# Mutating a nanobody against HypA

The target is the bacterial hydrogenase maturation factor HypA: MHELSIANRIVELVAEHVREAGAARATAVTVRIGGLSCVHEDALRFSFDLVREGTPLADATLQIVSVPVTIWCGPCGREVALPGIQKFACPACGTPSGDIRAGRELDLESIELESIELGEDAAAGAVPRPPSRIPLPPAP

The starting nanobody, numbered sequentially along its chain: EVQLVESGGGLVQAGGSLGLSCSASGLGSYVEENGWYRQAPGKQREFVARIKRDGSIDYADTVKGRFTISRDNAKNTVYLQMNSLKPEDTAVYYCSSNYGPFIKYWGQGTLVTVSS

This is the structural model for those sequences.
């Protein structure tokens, strides 16, 4: 199942961040899913619940942000959101467009981590730059 | 490794004041936002206050005028001064740090109990 592979990758990435940060666990994970990604939200939630067991994400909440499909409409001079994916044309003027500006998203947008308790000396050192959102593998 | 440690919680009478602090380590200069949240028994965690890197501040409506968030960047410490406390302010208070747009860290929480 495609959603199972996505869920496994999420767990792998987030568990790596937990380990690298020395965090206690992950408490939330946010994934962006565009209308063109072909990912079913309910299937992803089910898959995530299965694969998180026995990992630092065992109690983490999966948060899904749906991203609507957006095209550029030349005659209107703006980006327009599509009501569905049956037709790629501006809903206001009807002009077809293949210039897709949003809706293909499938990425790990953000994570929330619980830090450890104070009581050990933290190693002094350079803190790496924060990571940014991470693409997830597309459907086969 | 990242640590966020809240302190200053305790028992206080209604109408009293309490100051919370959150000591942060391991995050460097990449924190975009610090926040305070609280969770009362049987309720969801709710927003209390935030302070962004640019210094802008937001409060929940239920605490405006009573609570003040501040930050000491040299000490990597965020504060919440709570005045005119009410029994409904009883909760575990959590600090948070947004480490860039991708990672949000949470502390373990400190209990505040306001007796009537």
């Amino acid at each position: 199942m495609h959603e199972l592979s996505i869920a496994n990758r999420i767990v792998e990435l987030v568990a790596e961040h937990v380990r690298e940060a020395g965090a206690a666990r992950a408490t939330a994970v946010t994934v962006r899913i565009g209308g063109l990604s072909c990912v079913h939200e309910d299937a992803l939630r089910f898959s995530f619940d299965l694969v998180r067991e026995g990992t630092p994400l065992a109690d983490a909440t999966l948060q899904i942000v749906s991203v609507p499909v957006t095209i550029w409409c030349g005659p209107c001079g703006r980006e327009v959101a599509l009501p569905g994916i049956q037709k790629f044309a501006c809903p206001a003027c009807g002009t077809p467009s293949g210039d897709i500006r949003a809706g293909r998203e499938l990425d790990l947008e953000s994570i929330e981590l619980e830090s450890i308790e104070l009581g050990e000396d933290a190693a002094a050192g350079a803190v790496p730059r924060p990571p940014s959102r991470i693409p997830l593998p597309p459907a086969p | 490794e990242v640590q966020l440690v809240e302190s200053g919680g305790g028992l206080v009478q209604a109408g009293g004041s309490l100051g919370l602090s959150c000591s942060a380590s391991g995050l460097g200069s990449y924190v975009e936002e610090n926040g305070w949240y609280r969770q009362a028994p049987g309720k969801q965690r709710e927003f209390v206050a935030r302070i962004k890197r640019d210094g802008s501040i937001d409060y929940a409506d239920t605490v405006k005028g009573r609570f003040t968030i501040s930050r000491d960047n040299a000490k990597n410490t965020v504060y919440l001064q709570m005045n005119s406390l009410k029994p409904e302010d009883t909760a575990v208070y959590y600090c948070s740090s947004n480490y860039g747009p991708f990672i949000k860290y949470w502390g373990q929480g400190t209990l505040v109990t306001v007796s009537s």

All structures here are predicted, and every verdict on binding is computed from them rather than measured.

1. Y30→D + N34→T + R53→L + F102→K alters all three binder CDRs. Y30 lies against target V127 to P130, F102 nestles among target H17, L108 to I111 and P131 to I134, and N34 and R53 make no lasting contact. Evaluated for binding, the set is predicted to be strongly unfavorable. D30 and K102 form salt bridges with target R129 and E109, respectively, but much aromatic packing disappears. The bridges probably cannot repay that loss, though no mutation is isolated here.

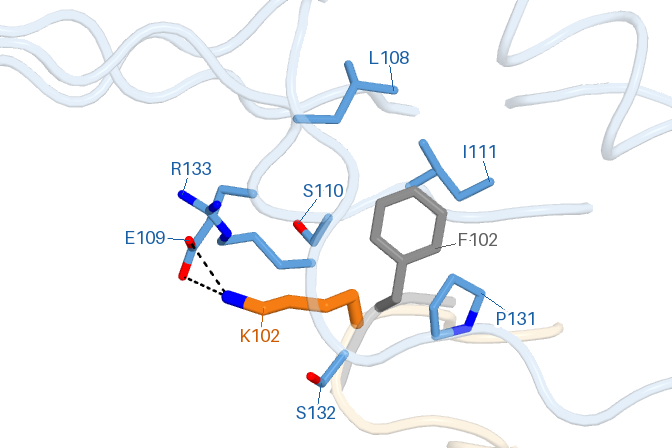
F102→K near target E109, I111 and S132, with the old side chain gray, the new one orange and target residues blue. The close-ups each come from a single predicted structure, whose polar contacts are dashed; the text goes by what most predictions agree on, which may be fewer bonds.

2. G28→S adds a small side chain to a CDR1 glycine that grazes target V127. Predicted binding is about level with the incumbent, the best design so far, so the starting sequence stays. Serine only brushes target A126, apparently offering little extra surface.

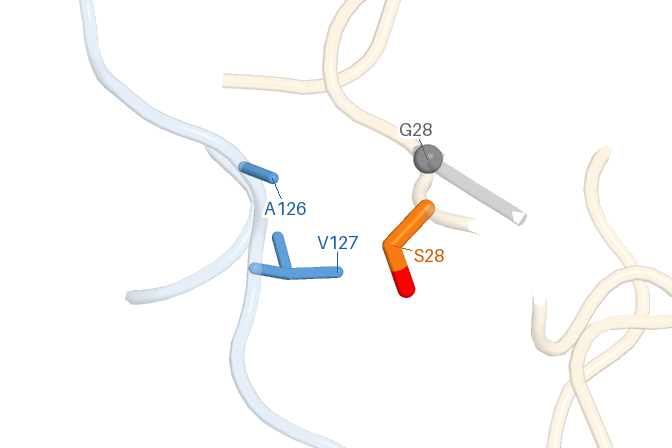
G28→S beside target A126 and V127.

3. F102→R puts a positive charge in place of the CDR3 ring lodged between the target's L108 to I111 strand and P131 to I134 loop. For this variant, the modelled strength of binding shrinks. Arginine forms a salt bridge with target E109 and hydrogen bonds to the E109 and S132 backbones, but retains packing only with I134. Lost nonpolar contact and repulsion from nearby target R133 may outweigh the new bonds.

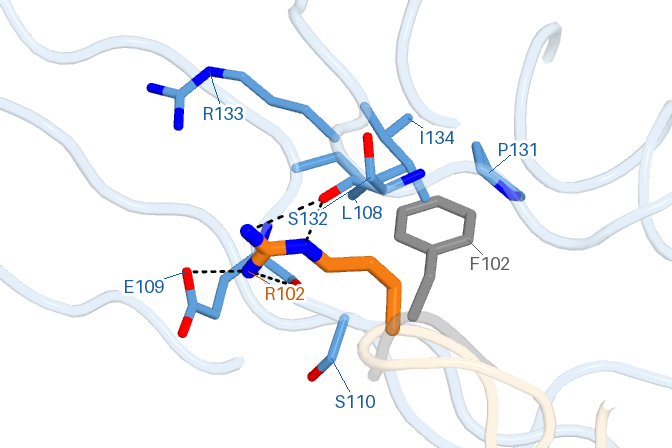
F102→R among target E109, S132, R133 and I134.

4. F102→Y adds a hydroxyl to the same ring, next to target I111 and P131. The prediction for this pairing with HypA: strongly unfavorable. The variant cannot be placed reliably, so there are no contacts to interpret. Perhaps the site lacks room or a hydrogen-bonding partner for the hydroxyl.

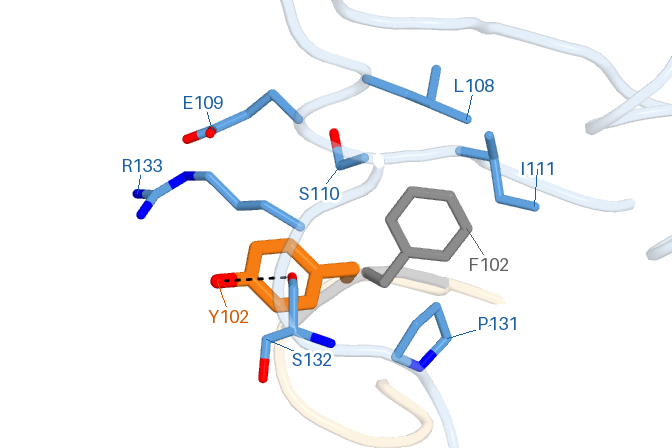
F102→Y with target L108 to I111 and P131 to R133.

5. L27→M changes a CDR1 leucine that skims target V127. Per the model, binding moves upward, and this variant becomes the incumbent. Methionine also just skims V127, while binder V5 gains contact with target E117 and binder E1 loses target I116. These small shifts do not clearly explain the gain.

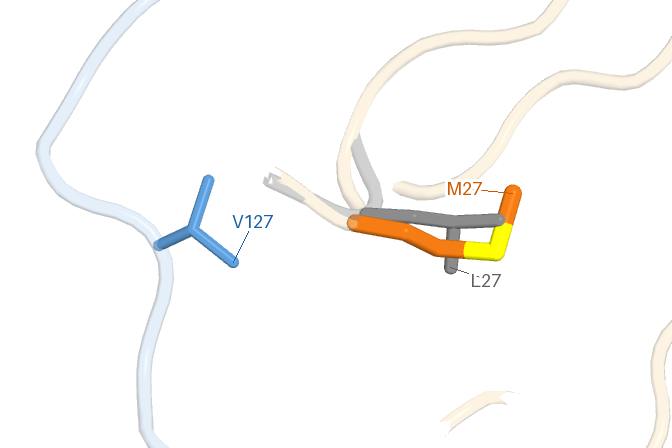
L27→M beside target V127.

6. M27→F replaces that methionine, at the edge of target V127, with an aromatic ring. As a result, predicted affinity decreases, and M27 stays. The ring gains no real contact, and binder E1 loses target G22. A flexible, unbranched chain may suit this position better than leucine or phenylalanine.

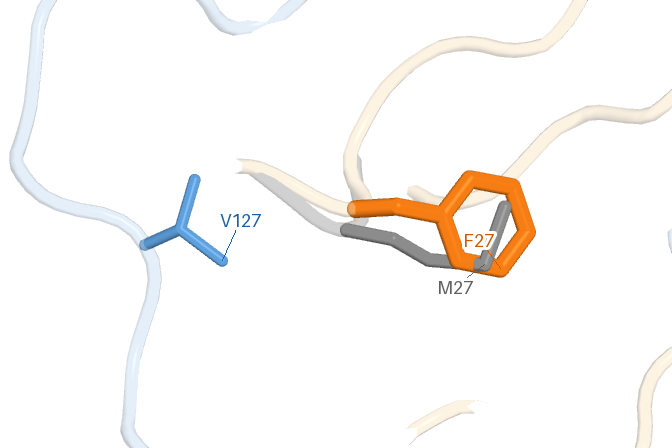
M27→F beside target V127.

7. F102→H puts a smaller, polar ring where phenylalanine touches target H17, L108, I111, P131 and their neighbors. Its effect on binding is evaluated, and the computed call is strongly unfavorable. Histidine hydrogen bonds to the backbones of target E109 and S132, but its packing narrows to those residues. The site seems to value hydrophobic coverage over polar bonds.

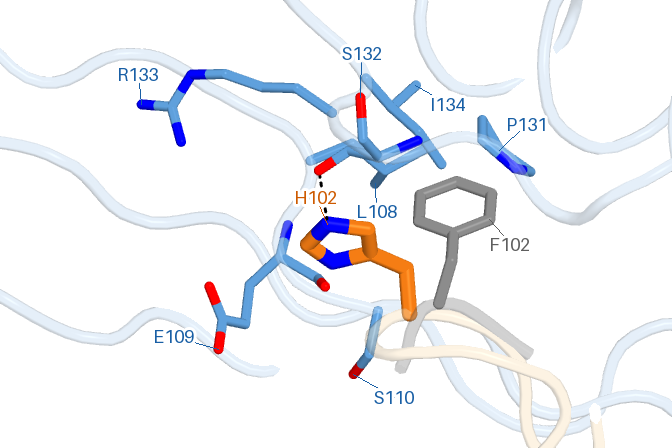
F102→H among target L108, E109, P131 and S132.

8. Y30→S removes the CDR1 ring resting along target V127, P128, R129 and P130. The prediction places it far below the incumbent. Serine makes no stable contact, suggesting that the ring's fit against this proline-rich loop is lost with nothing to compensate.

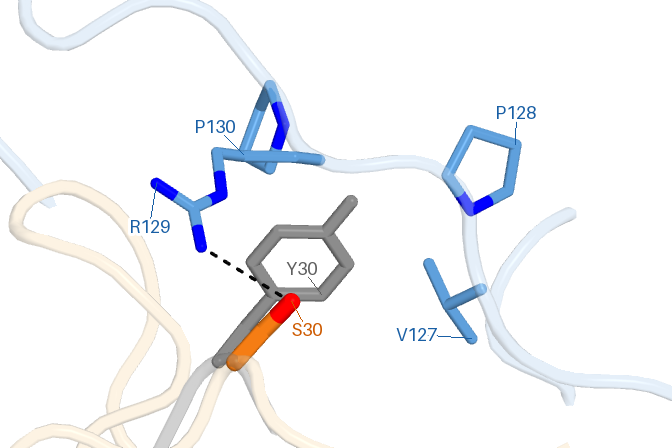
Y30→S along target V127 to P130.

9. G28→H installs a ring at the binder glycine bordering target V127. The expected strength of binding shrinks. Histidine settles against target A126, but binder I103 loses target P131. Bulk here may shift the target loop at a cost elsewhere, which the smaller serine largely avoids.

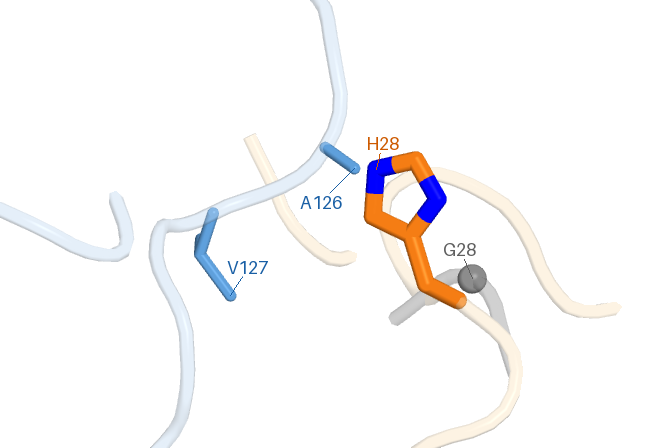
G28→H beside target A126 and V127.

10. Y30→I trades the tyrosine lying along target V127 to P130 for a branched aliphatic residue. The modelled verdict against HypA: strongly unfavorable. No dependable bound arrangement emerges. Hydrophobicity alone apparently cannot stand in for the flat ring in this version of CDR1.

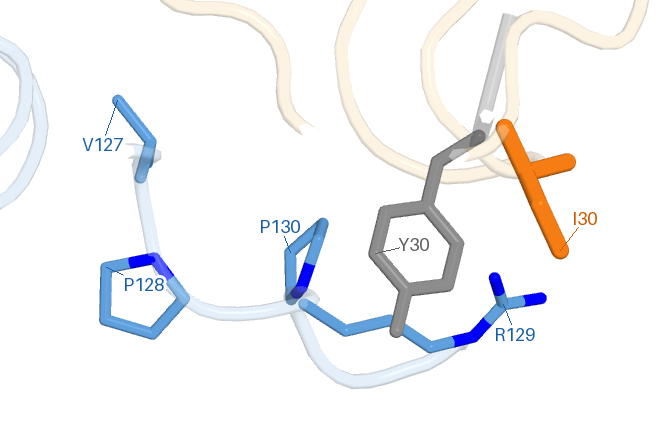
Y30→I along target V127 to P130.

11. G28→S + S29→G + Y30→G + Y105→F reworks CDR1 and removes a CDR3 hydroxyl. G28 grazes target V127, S29 has no regular partner, Y30 covers target V127 to P130, and Y105 touches target A21 and L113. Per the model, binding moves upward, and all four mutations enter the incumbent. G30 has no steady contact, S28 touches lightly and F105 keeps the tyrosine's partners. Binder E1 gains a backbone hydrogen bond with target G125, while binder Y99 loses its bond to target P128. A glycine-rich CDR1 may settle differently and offset the missing ring, but no single mutation can be credited.

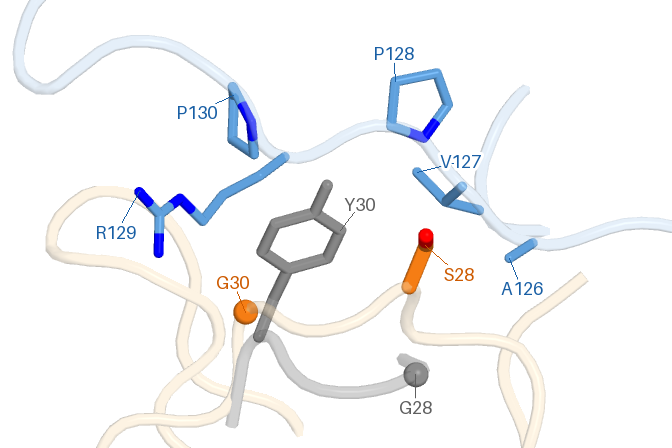
Y30→G + G28→S near target A126 to P130.

12. G29→A + G30→S + P101→L + F102→K changes two binder glycines without stable contacts, a proline skirting target E109 and S110, and the ring between the target's strand and loop. On evaluation, the predicted effect on binding is strongly unfavorable. No trustworthy complex results. Losing F102 is a plausible cause, given the single mutations there, although the others may contribute.

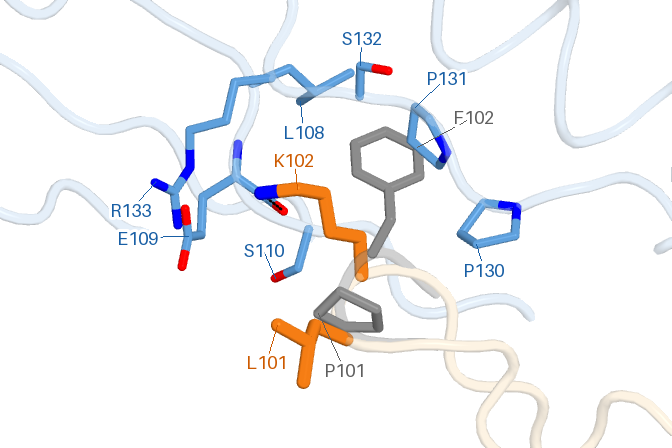
F102→K + P101→L near target E109, S110 and P130 to R133.

13. G26→R + G30→R + F102→M + F105→Y also spans CDR1 and CDR3. G26 shares a backbone hydrogen bond with target V127, G30 lacks a steady partner, F102 fills its site by target I111, and F105 meets target A21 and L113. Computed binding falls far below the incumbent. The binder's placement is uncertain, and this step cannot separate the effect of methionine from that of the arginines or tyrosine.

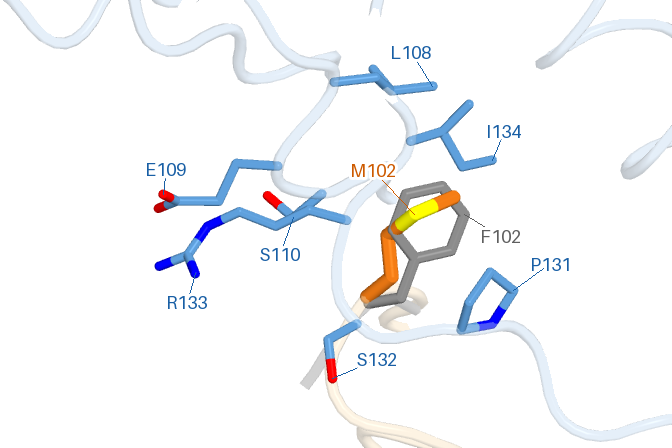
F102→M among target L108 to S110 and P131 to I134.

14. M27→L + G29→A + I57→T + F105→Y restores two starting residues and changes two that make no lasting contact, G29 in CDR1 and I57 in CDR2. M27 brushes target A126, and F105 rests against target A21 and L113. The predicted strength of binding shrinks. Y105 keeps those partners and L27 stays peripheral. Hydrogen bonds appear elsewhere, but binder V5 loses target E117, the contact gained in step 5. Undoing M27 may therefore account for part of the decline.

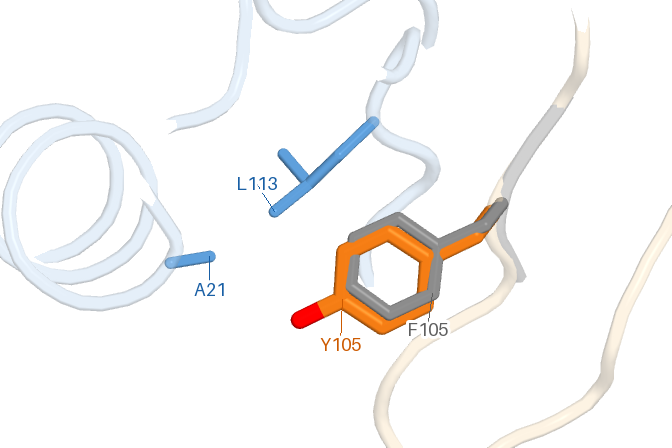
F105→Y against target A21 and L113.

15. I103→Y enlarges a CDR3 residue lying against target strand residues I111 and L113. The predicted result with HypA: essentially no effect, so the incumbent keeps I103. Tyrosine preserves those contacts, reaches target P130 and hydrogen bonds to target H17, while binder E32 gains a salt bridge with target R129. There appears to be room here, though the cost of burying polar groups may cancel the benefit.

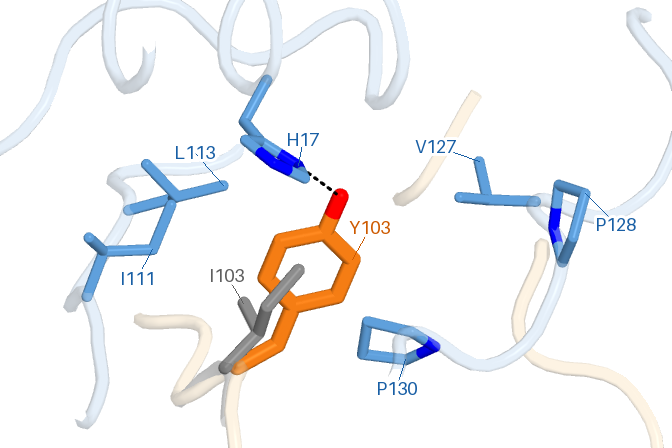
I103→Y among target H17, I111, L113 and P130.

16. G100→S + P101→E + K104→S + F105→Y is confined to CDR3. G100 has no steady partner, P101 skirts target E109 and S110, K104 leans on target E112 and bonds through its backbone to I111 and L113, and F105 touches target A21 and L113. Per the model, binding moves sharply downward. S104 keeps the backbone bonds but loses E112, binder Y99 loses its packing against target V127, and S100 and E101 make only glancing contact. Removing a lysine and adding a glutamate near an acidic strand is probably costly, and the loop's shape may also change.

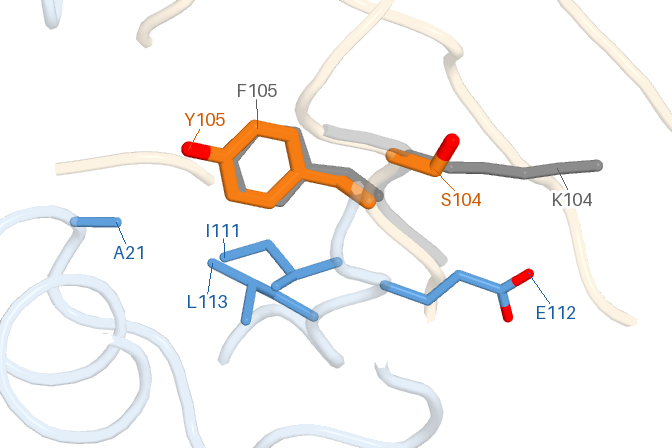
K104→S + F105→Y beside target A21 and I111 to L113.

17. S28→L + G29→I + Y99→W + G100→R adds bulk to CDR1 and CDR3. S28 brushes target A126 and V127, and neither glycine has a stable contact. Y99 hydrogen bonds to the target V127 backbone and lies against V127, R129 and P130. As a result of these mutations, expected affinity decreases greatly. No reliable binding geometry is found. Crowding or loss of the tyrosine hydroxyl could be responsible.

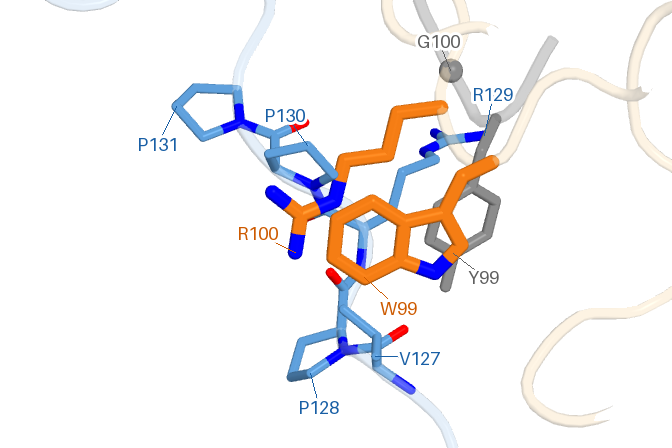
Y99→W + G100→R, laid onto the earlier design's pose, near target V127 to P131.

18. G100→P restricts the CDR3 backbone at a glycine with no lasting target contact. Evaluated for its effect on binding, it draws a strongly unfavorable prediction. The complex cannot be modelled with confidence. Glycine permits backbone angles that proline forbids, and the loop may need them to position Y99 and F102.

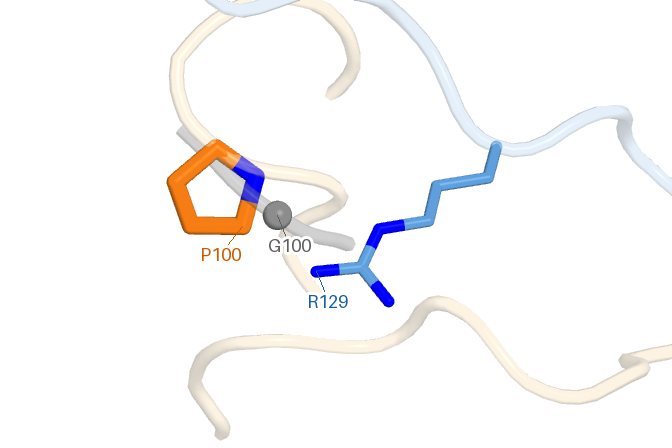
G100→P near target R129.

The best design overall comes from step 11 and carries L27→M + G28→S + S29→G + Y30→G + Y105→F. It is predicted to bind better than the start, with a confidently modelled interface.

Its sequence: EVQLVESGGGLVQAGGSLGLSCSASGMSGGVEENGWYRQAPGKQREFVARIKRDGSIDYADTVKGRFTISRDNAKNTVYLQMNSLKPEDTAVYYCSSNYGPFIKFWGQGTLVTVSS

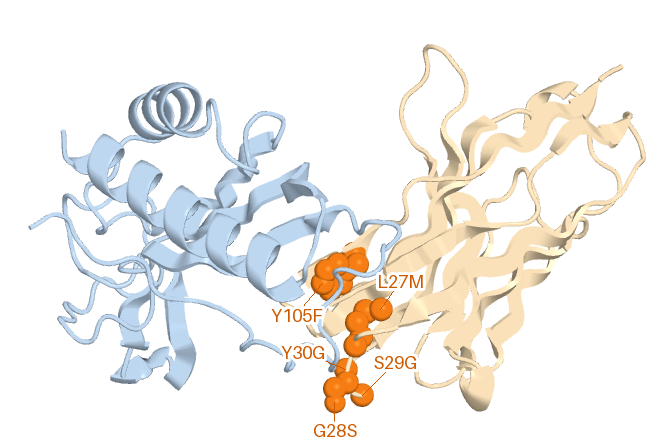
The whole final complex, with the target pale blue, the binder pale orange and side chains that differ from the start as orange spheres.

The predictions favor a binder that pairs its backbone with HypA from I111 to S115, using F102, K104 and framework W106. The binder's N-terminal residues add contacts around target A21 and S115 to L118, while G26 and Y99 hold the target loop at V127. The clearest side-chain preference is phenylalanine at binder position 102, where arginine, histidine and even tyrosine all lower predicted binding. Position 103 accepts isoleucine or tyrosine, and an aromatic ring at 105 covers target A21 and L113. Y99, G100, P101 and K104 are best retained, though only G100 is tested alone.

In CDR1, the predictions favor methionine at 27 and a small residue at 28. Y30 proves dispensable only in the combination that brings S28, G29, G30 and F105 together. They disfavor proline at 100, rings at 27 or 28, and trading the hydrophobic packing of F102 for salt bridges or hydrogen bonds.